The target is alpha-ribazole phosphatase from Eubacteriales: MKFYLIRHGESEDNLKKITSRVDTKLSANGKAQVKTLRDEYADISDKKVIVSNLLRAQETADLLGVKSYEIDERVREIDLGEFQGHSFDELEILYPEETKKRFEEPYTFKFPGGESFTDLRKRAEEFYEEKSKLDEDIVVISHEGFIKTILSIVIGKKEAYYNFKVENARICEIEVIDGFPIINKLNYGD

The starting nanobody, numbered sequentially along its chain, is: DVQLVESGGGSVQAGGSLRLSCAASGKIFSLLVAGWFRQAPGKEREGVAAGDAVLNKTYYADSVKGRFTVSLDNAENTVYLQMNSLKPEDTALYYCAAVFPTSSGYDYGDNKSYWGQGTQVTVSS

Backbone model:
């Protein structure tokens, strides 16, 4: 079976280079990116599609022409809690102690009112274990942090999270053969 | 180019008050975030108080809550720190820091922090 992991199109918060808010929408460029992806890969809508509950992922599914999709909250982005809607320079002034702790403990640091990367990995592992056993290909419309986490699970090292680039409105393809995962392609869809 | 200049430092007896100000000059747009940091000899720099001009929220270190008040004057691009009930432990070099937009648009990611050179506060027992 294959996973087709798609990061949502560029959001307004991506464009602003701030930490994403839960309700951020696709930018005008983000909508154009998704329409280009649709034109290049028209068969996406013919597969089983799983979408994050966040608005930007659902907007991406709609613009891809997906008529019917399943919402799975496990594929949502890491919840940054109180760190949402800020640049890094702002966070260093507003949350100096928390920013320091985040650099020291990047996996276990829990964002105030949010999640840790350990929390994200746990729900990503549950999703992967469940869906990798299906006899059908699936499209997952999700987020940078979730997709990087899935890729690090396939590698078998949590630190591999930092070795991947995941671009807006691009496809990362994983094939699972007899329970063995293979990363076929990264960031395709120009 | 943006410059931050602190003023209002000096020497005071324990229990006294000081008011620090930090004024921005140069090519400036509306203040987004500003705050105060301090560093005592032999210690790491620590955050004291900060304000978010967009959300209209303030933040304080536990050691200064109830004694210090940060305020932002976005129209004058100035941040203030009112320091009351001063203690010898408050003796430090006090720095201001601020973030300004690089344009009047929506590109927050190119916004940079700027830091002042600091003003000395000395509290004698």
């Amino acid at each position: 079976m294959k996973f087709y992991l798609i990061r949502h199109g560029e959001s307004e918060d991506n464009l602003k280079k701030i930490t994403s808010r839960v309700d951020t929408k696709l930018s005008a460029n983000g909508k154009a990116q998704v329409k280009t992806l649709r034109d290049e890969y028209a068969d996406i809508s013919d597969k089983k599609v799983i979408v994050s509950n966040l608005l930007r992922a659902q907007e991406t599914a709609d613009l891809l022409g997906v008529k019917s999709y399943e919402i799975d909250e496990r594929v949502r982005e890491i919840d940054l809690g109180e760190f949402q809607g800020h640049s890094f320079d702002e966070l260093e002034i507003l949350y100096p102690e928390e920013t320091k702790k985040r650099f020291e403990e990047p996996y276990t640091f829990k964002f105030p009112g949010g999640e840790s990367f350990t929390d994200l990995r746990k729900r990503a592992e549950e999703f992967y274990e469940e869906k990798s056993k299906l006899d059908e290909d699936i499209v997952v419309i999700s987020h940078e942090g979730f997709i990087k986490t899935i890729l690090s699970i396939v590698i078998g090292k949590k630190e591999a999270y930092y070795n991947f680039k995941v671009e807006n409105a691009r496809i990362c393809e994983i094939e699972v053969i007899d329970g063995f995962p293979i990363i076929n392609k990264l960031n395709y869809g120009d | 180019d943006v410059q931050l200049v602190e003023s209002g430092g000096g020497s005071v007896q324990a229990g006294g008050s000081l008011r620090l100000s930090c004024a921005a000059s140069g090519k400036i747009f509306s203040l987004l975030v500003a705050g105060w940091f301090r560093q005592a000899p032999g210690k790491e720099r620590e955050g004291v108080a900060a304000g978010d001009a967009v959300l209209n929220k303030t933040y304080y270190a536990d050691s200064v809550k109830g004694r210090f008040t940060v305020s932002l004057d976005n129209a004058e691009n100035t941040v203030y720190l009112q320091m009351n009930s001063l203690k010898p432990e408050d003796t430090a070099l006090y720095y201001c820091a601020a973030v300004f937009p690089t344009s009047s648009g929506y590109d927050y990611g190119d916004n940079k922090s700027y830091w002042g050179q600091g003003t000395q506060v000395t509290v004698s027992s």

All structures and effects described here are model predictions, and none has been tested experimentally.

The first mutant changes G to D at position 35 in the binder's CDR1, where glycine grazes target I93. Put simply, this is predicted to make the binder hold the target far less tightly, and the starting design remains the reference. No reliable binding pose emerges, probably because a charged group fits poorly beside a hydrophobic isoleucine.

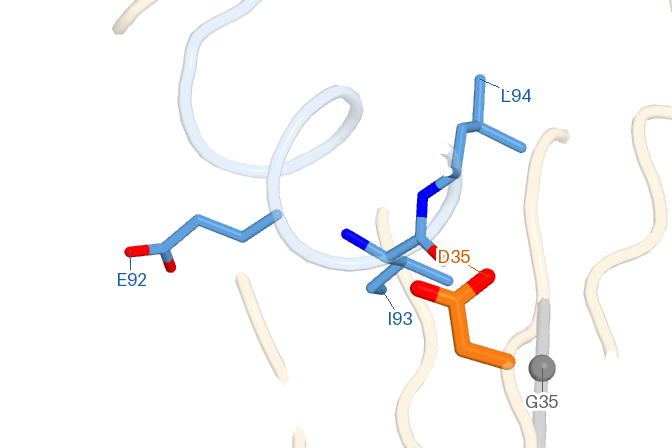
G to D at position 35, overlaid on the reference pose near target E92, I93 and L94, with the old side chain gray, the new one orange and target residues blue. Here and below, any dashes link polar atoms that lie close in one sampled model; the text goes by what most predictions agree on, which may be fewer bonds.

In CDR3, S to Y at position 113 replaces a serine that rests against target D89 and forms a backbone hydrogen bond with it. The mutant complex is predicted to be less stable than the reference, which is kept. Its pose is uncertain, and the rigid aromatic ring may be hard to accommodate here.

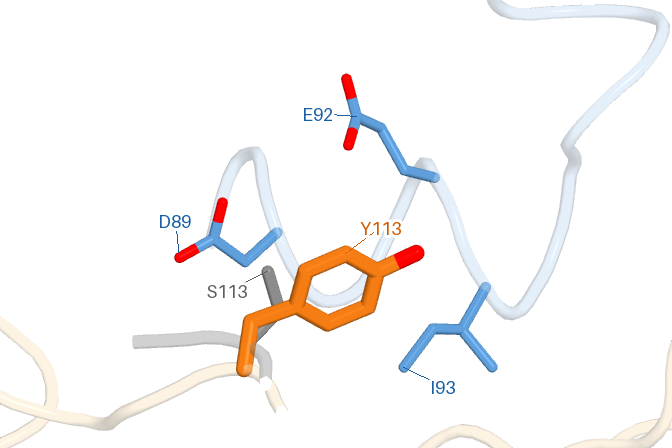
S to Y at position 113, with target D89, E92 and I93.

G to K at position 35 returns to the glycine beside target I93. The computed verdict is a large loss, and the mutation is discarded. Again the binder cannot be placed reliably. Since both charges fare badly, the likely problem is bulk or charge of either sign.

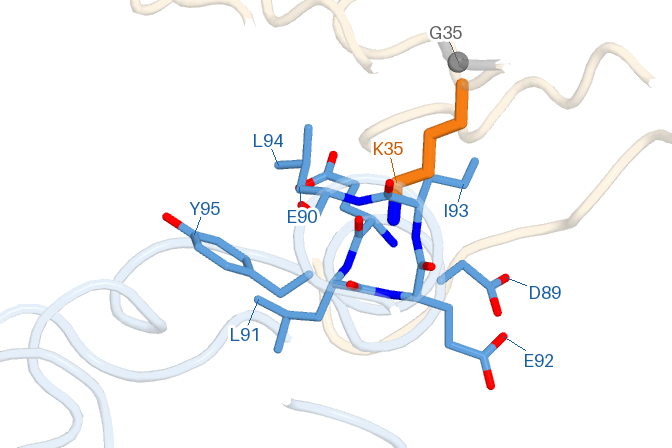
G to K at position 35, overlaid on the reference pose beside target D89 through Y95.

Y to R at position 108 replaces a CDR3 tyrosine that only brushes target K16, I18 and S87. For predicted binding, the mutation is beneficial, and this mutant becomes the reference. The arginine lies against target I18 and E90 and forms a salt bridge with E90. Its long, positively tipped side chain seems to suit neighboring hydrophobic and acidic residues.

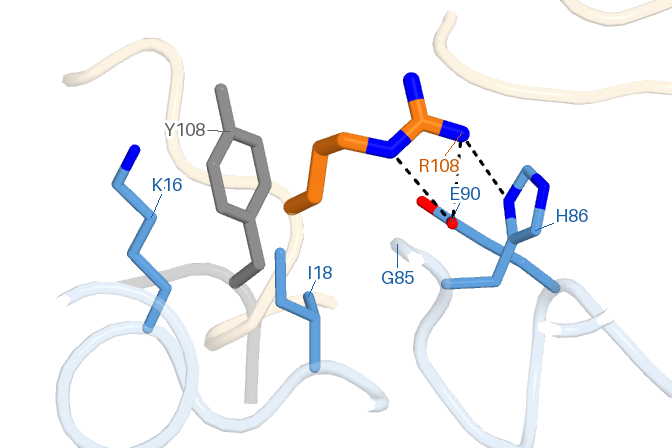
Y to R at position 108, with target K16, I18, G85, H86 and E90.

P to Y at position 101 alters a CDR3 residue with no persistent target contact. The binder is predicted to hold more tightly, so the mutation is carried forward. The tyrosine makes no persistent contact either, and binder R108 loses its packing against target E90 while keeping the salt bridge. The contacts do not explain the gain.

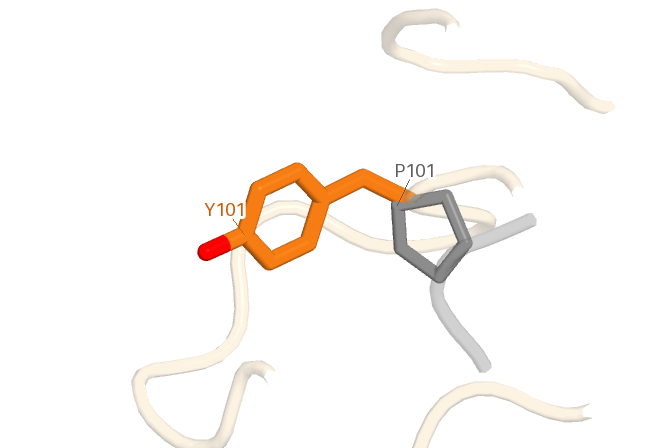
P to Y at position 101, with no target residue close enough to draw.

L to K at position 32 changes a CDR1 leucine that skims target E90. The complex is predicted to be about as tight as the reference, which stays unchanged. The lysine packs against E90 and forms a salt bridge with it, while binder N111 gains contacts with target K16 and S87, and binder S113 a hydrogen bond to target D89. However, binder R108 loses its E90 bridge and I18 contact, and binder G109 its hydrogen bond to K16. The gains and losses appear to cancel.

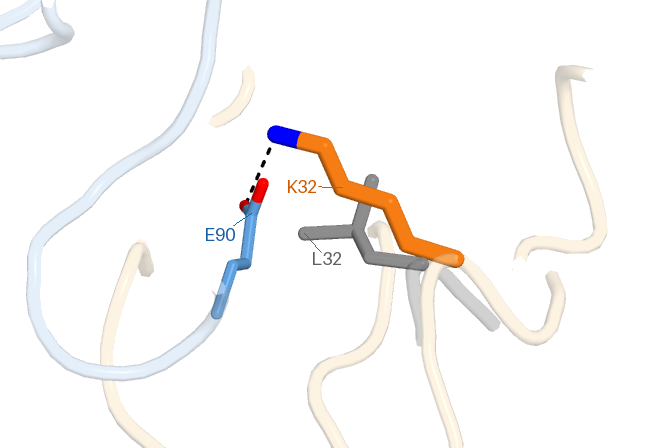
L to K at position 32, with target E90.

V to Y at position 33 replaces a CDR1 valine nestled against target E90, I93 and L94. The modelled result is a large loss, and valine is retained. No dependable pose is found, suggesting that this space is too tight for a ring.

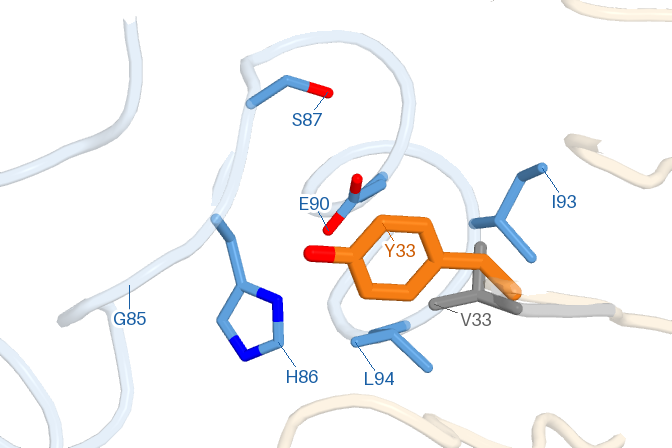
V to Y at position 33, overlaid on the reference pose near target G85, H86, S87, E90, I93 and L94.

One mutant combines three CDR3 mutations: A to L at position 97, V to L at position 99 and R to M at position 108. In the reference, these residues contact target I93, the D89–E90 pair, and I18 and E90, respectively. For predicted binding, the set is strongly detrimental and is dropped. The pose is unresolved. Crowding by the leucines and removal of the arginine's charge could both contribute, but cannot be separated.

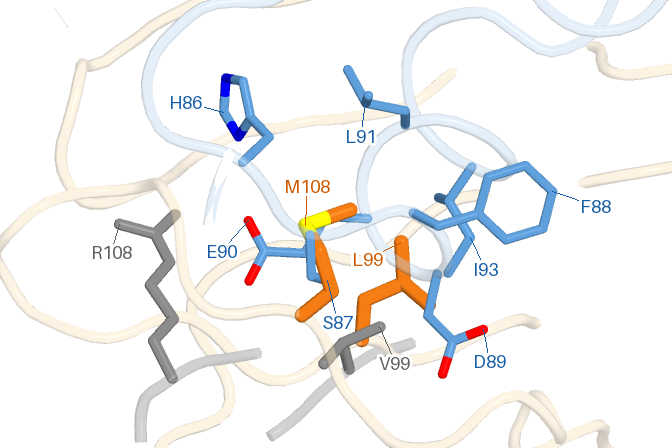
R to M at position 108 and V to L at position 99, overlaid on the reference pose near target H86 through L91 and I93.

L to P at position 32 revisits the leucine at the edge of target E90. This is expected to weaken binding greatly, and the reference stands. Proline touches E90 just as lightly, so the contacts offer no explanation. Because lysine is tolerated here, proline's constraint on the CDR1 backbone is a plausible cause.

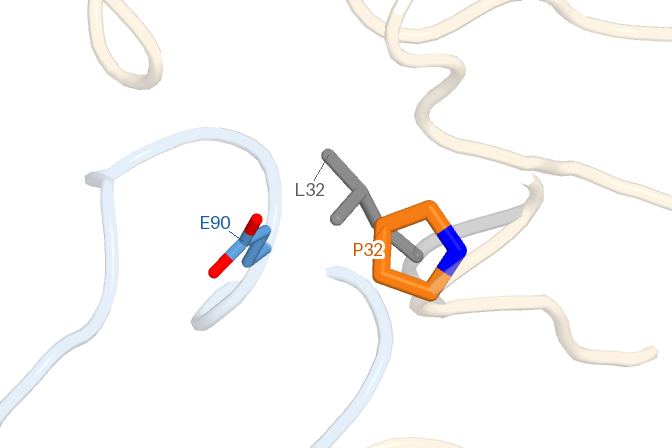
L to P at position 32, with target E90.

Y to R at position 59 in CDR2 is combined with D to A at position 107 and R to F at position 108. The tyrosine lies on target L94 and Y95, the aspartate grazes target L15, K16 and K17, and the arginine engages target I18 and E90. The complex is predicted to be looser than the reference, and none of the three is kept. Binder R59 contacts Y95, hydrogen-bonds to the L94 backbone and forms a salt bridge with target E98. But binder A107 and F108 make no lasting contact, G109 loses its bond to K16, and D110 no longer packs against K17. The CDR3 losses may outweigh the new CDR2 contacts.

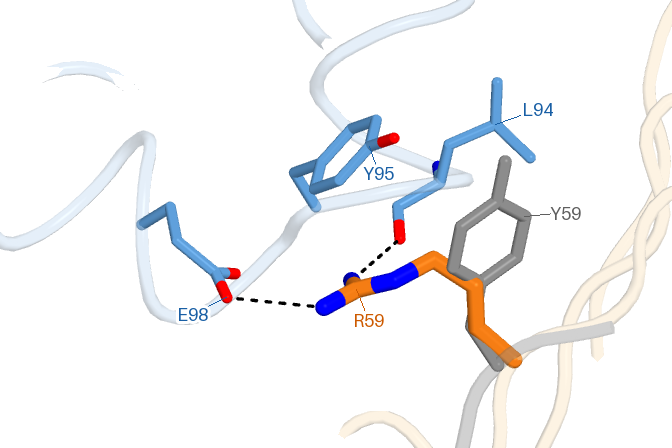
Y to R at position 59, with target L94, Y95 and E98.

A to F at position 50 enlarges a CDR2 residue that sits against target I93 and L94. The computed verdict is a large loss, so alanine stays. The mutant has no trustworthy pose. Although phenylalanine suits a hydrophobic surface chemically, it probably lacks room.

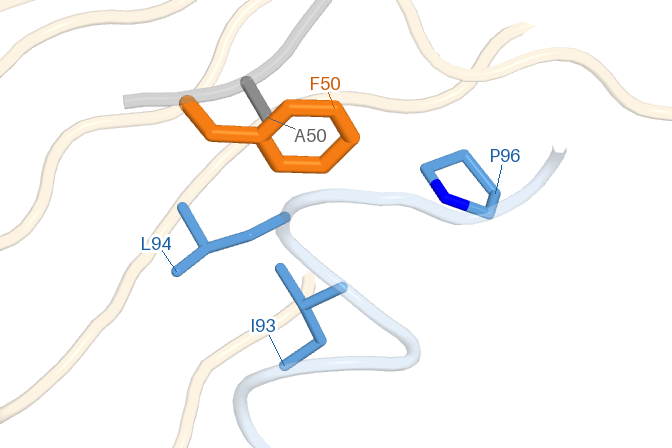
A to F at position 50, with target I93, L94 and P96.

V to N at position 33, A to M at position 97 and D to G at position 110 are introduced together. The valine contacts target E90, I93 and L94, the alanine contacts I93, and the CDR3 aspartate forms a salt bridge with target K17. For predicted binding, the combination is highly detrimental and is set aside. No reliable pose results. Added polarity and bulk near I93, or removal of the salt bridge, could each be responsible.

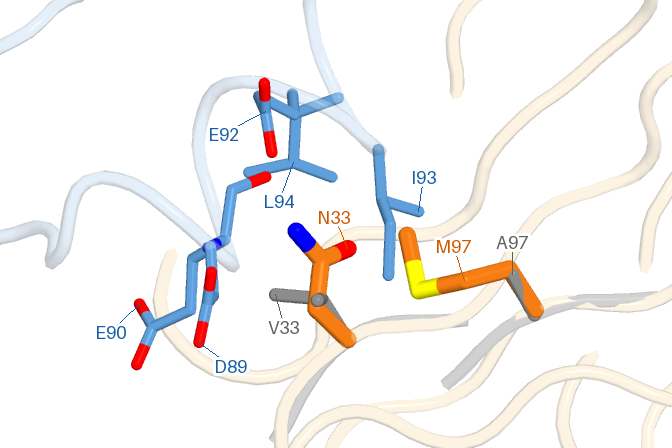
V to N at position 33 and A to M at position 97, overlaid on the reference pose near target D89, E90, E92, I93 and L94.

G to N at position 109 replaces a CDR3 glycine whose backbone hydrogen-bonds to that of target K16. Put simply, the binder is predicted to hold far less tightly, and glycine is retained. The asparagine instead contacts target K17 and bonds to its backbone. Binder R108 regains packing against target E90, but binder D110 loses both its packing and its salt bridge with K17. Glycine probably permits a loop shape that engages both lysines.

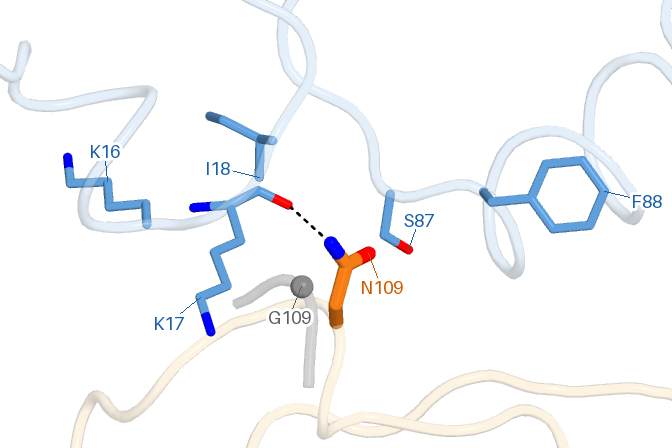
G to N at position 109, with target K16, K17, I18, S87 and F88.

A to E at position 34 changes a CDR1 alanine in marginal contact with target I93. The complex is predicted to be much weaker than the reference, which is kept. Glutamate touches I93 only lightly, and binder A50 loses its contact with that residue. The larger, charged side chain may disturb the surface that receives I93.

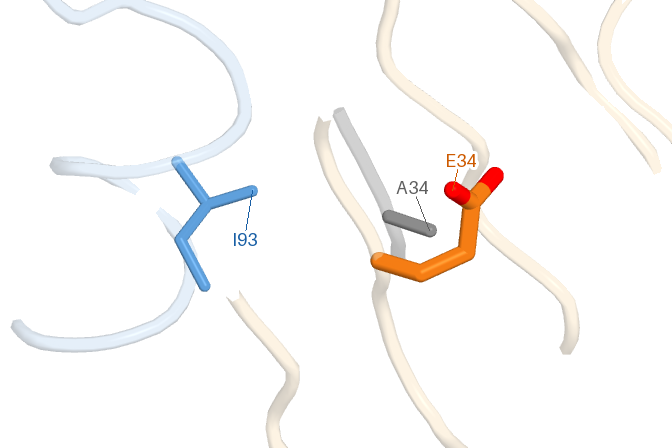
A to E at position 34, with target I93.

Y to F at position 59 removes the hydroxyl from the ring lying on target L94 and Y95. The modelled result is a loss, so tyrosine stays. Phenylalanine packs against the same residues, leaving the apparent value of the hydroxyl unexplained.

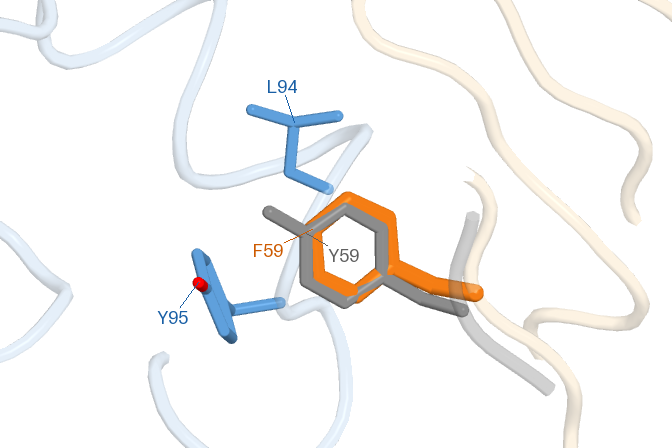
Y to F at position 59, with target L94 and Y95.

Within CDR3, Y to A at position 106 accompanies D to V at position 107 and S to L at position 113. The tyrosine has no persistent target contact, the aspartate skims target L15, K16 and K17, and the serine rests on target D89. For predicted binding, the set is beneficial, and all three are carried forward. Binder A106 makes no lasting contact, V107 packs against K16 and K17, and L113 reaches target I93 as well as D89. Added nonpolar contact, presumably including the lysines' aliphatic stems, may explain the gain, although no single mutation can be credited.

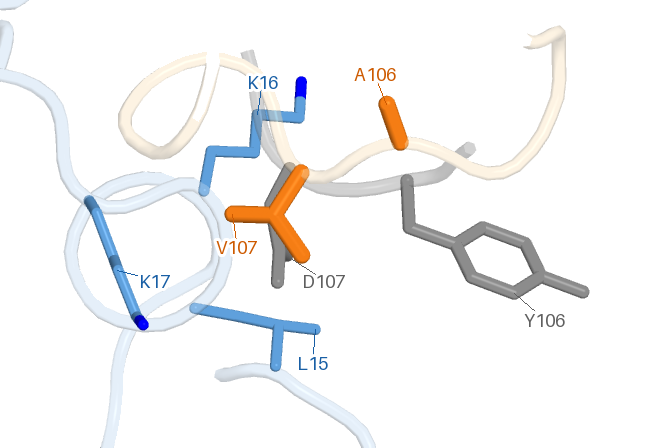
D to V at position 107 and Y to A at position 106, with target L15, K16 and K17.

This mutant is the best design overall and is predicted to bind far better than the start, with a confidently modelled interface. It carries Y101, A106, V107, R108 and L113, and its sequence is: DVQLVESGGGSVQAGGSLRLSCAASGKIFSLLVAGWFRQAPGKEREGVAAGDAVLNKTYYADSVKGRFTVSLDNAENTVYLQMNSLKPEDTALYYCAAVFYTSSGAVRGDNKLYWGQGTQVTVSS

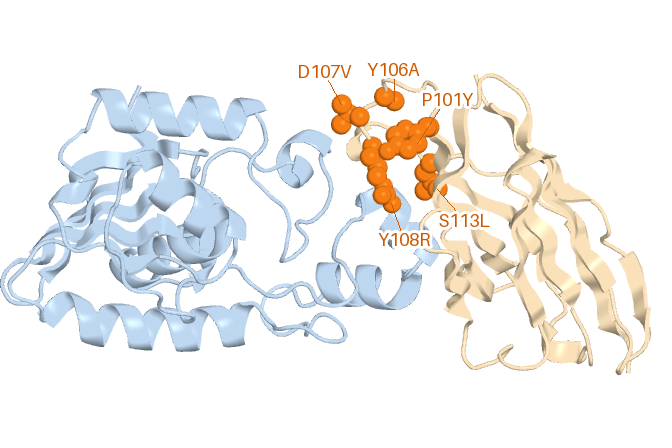
The final complex, with the target pale blue, the binder pale orange and side chains that differ from the start as orange spheres.

The predictions favor a close nonpolar fit around the target's helical I93 and L94, supplied by small binder residues at V33, A50 and A97, with A34 and G35 alongside. Binder F37 covers target I93 and P96, V99 meets D89 and E90, and position 59 favors tyrosine against L94 and Y95. At position 113, leucine appears compatible where tyrosine is disfavored.

Around this core, the favored design pairs charges: binder R108 with target E90, D110 with K17, and framework E44 with K100. Binder V107 and the backbone of G109 complete the contact with target K16 and K17, and tyrosine is preferred to proline at position 101 for reasons that remain unclear. The predictions argue against charge at positions 34 and 35, aromatic bulk at 33 and 50, proline at 32 and asparagine at 109. An added salt bridge is expected to offer little when it displaces an existing one.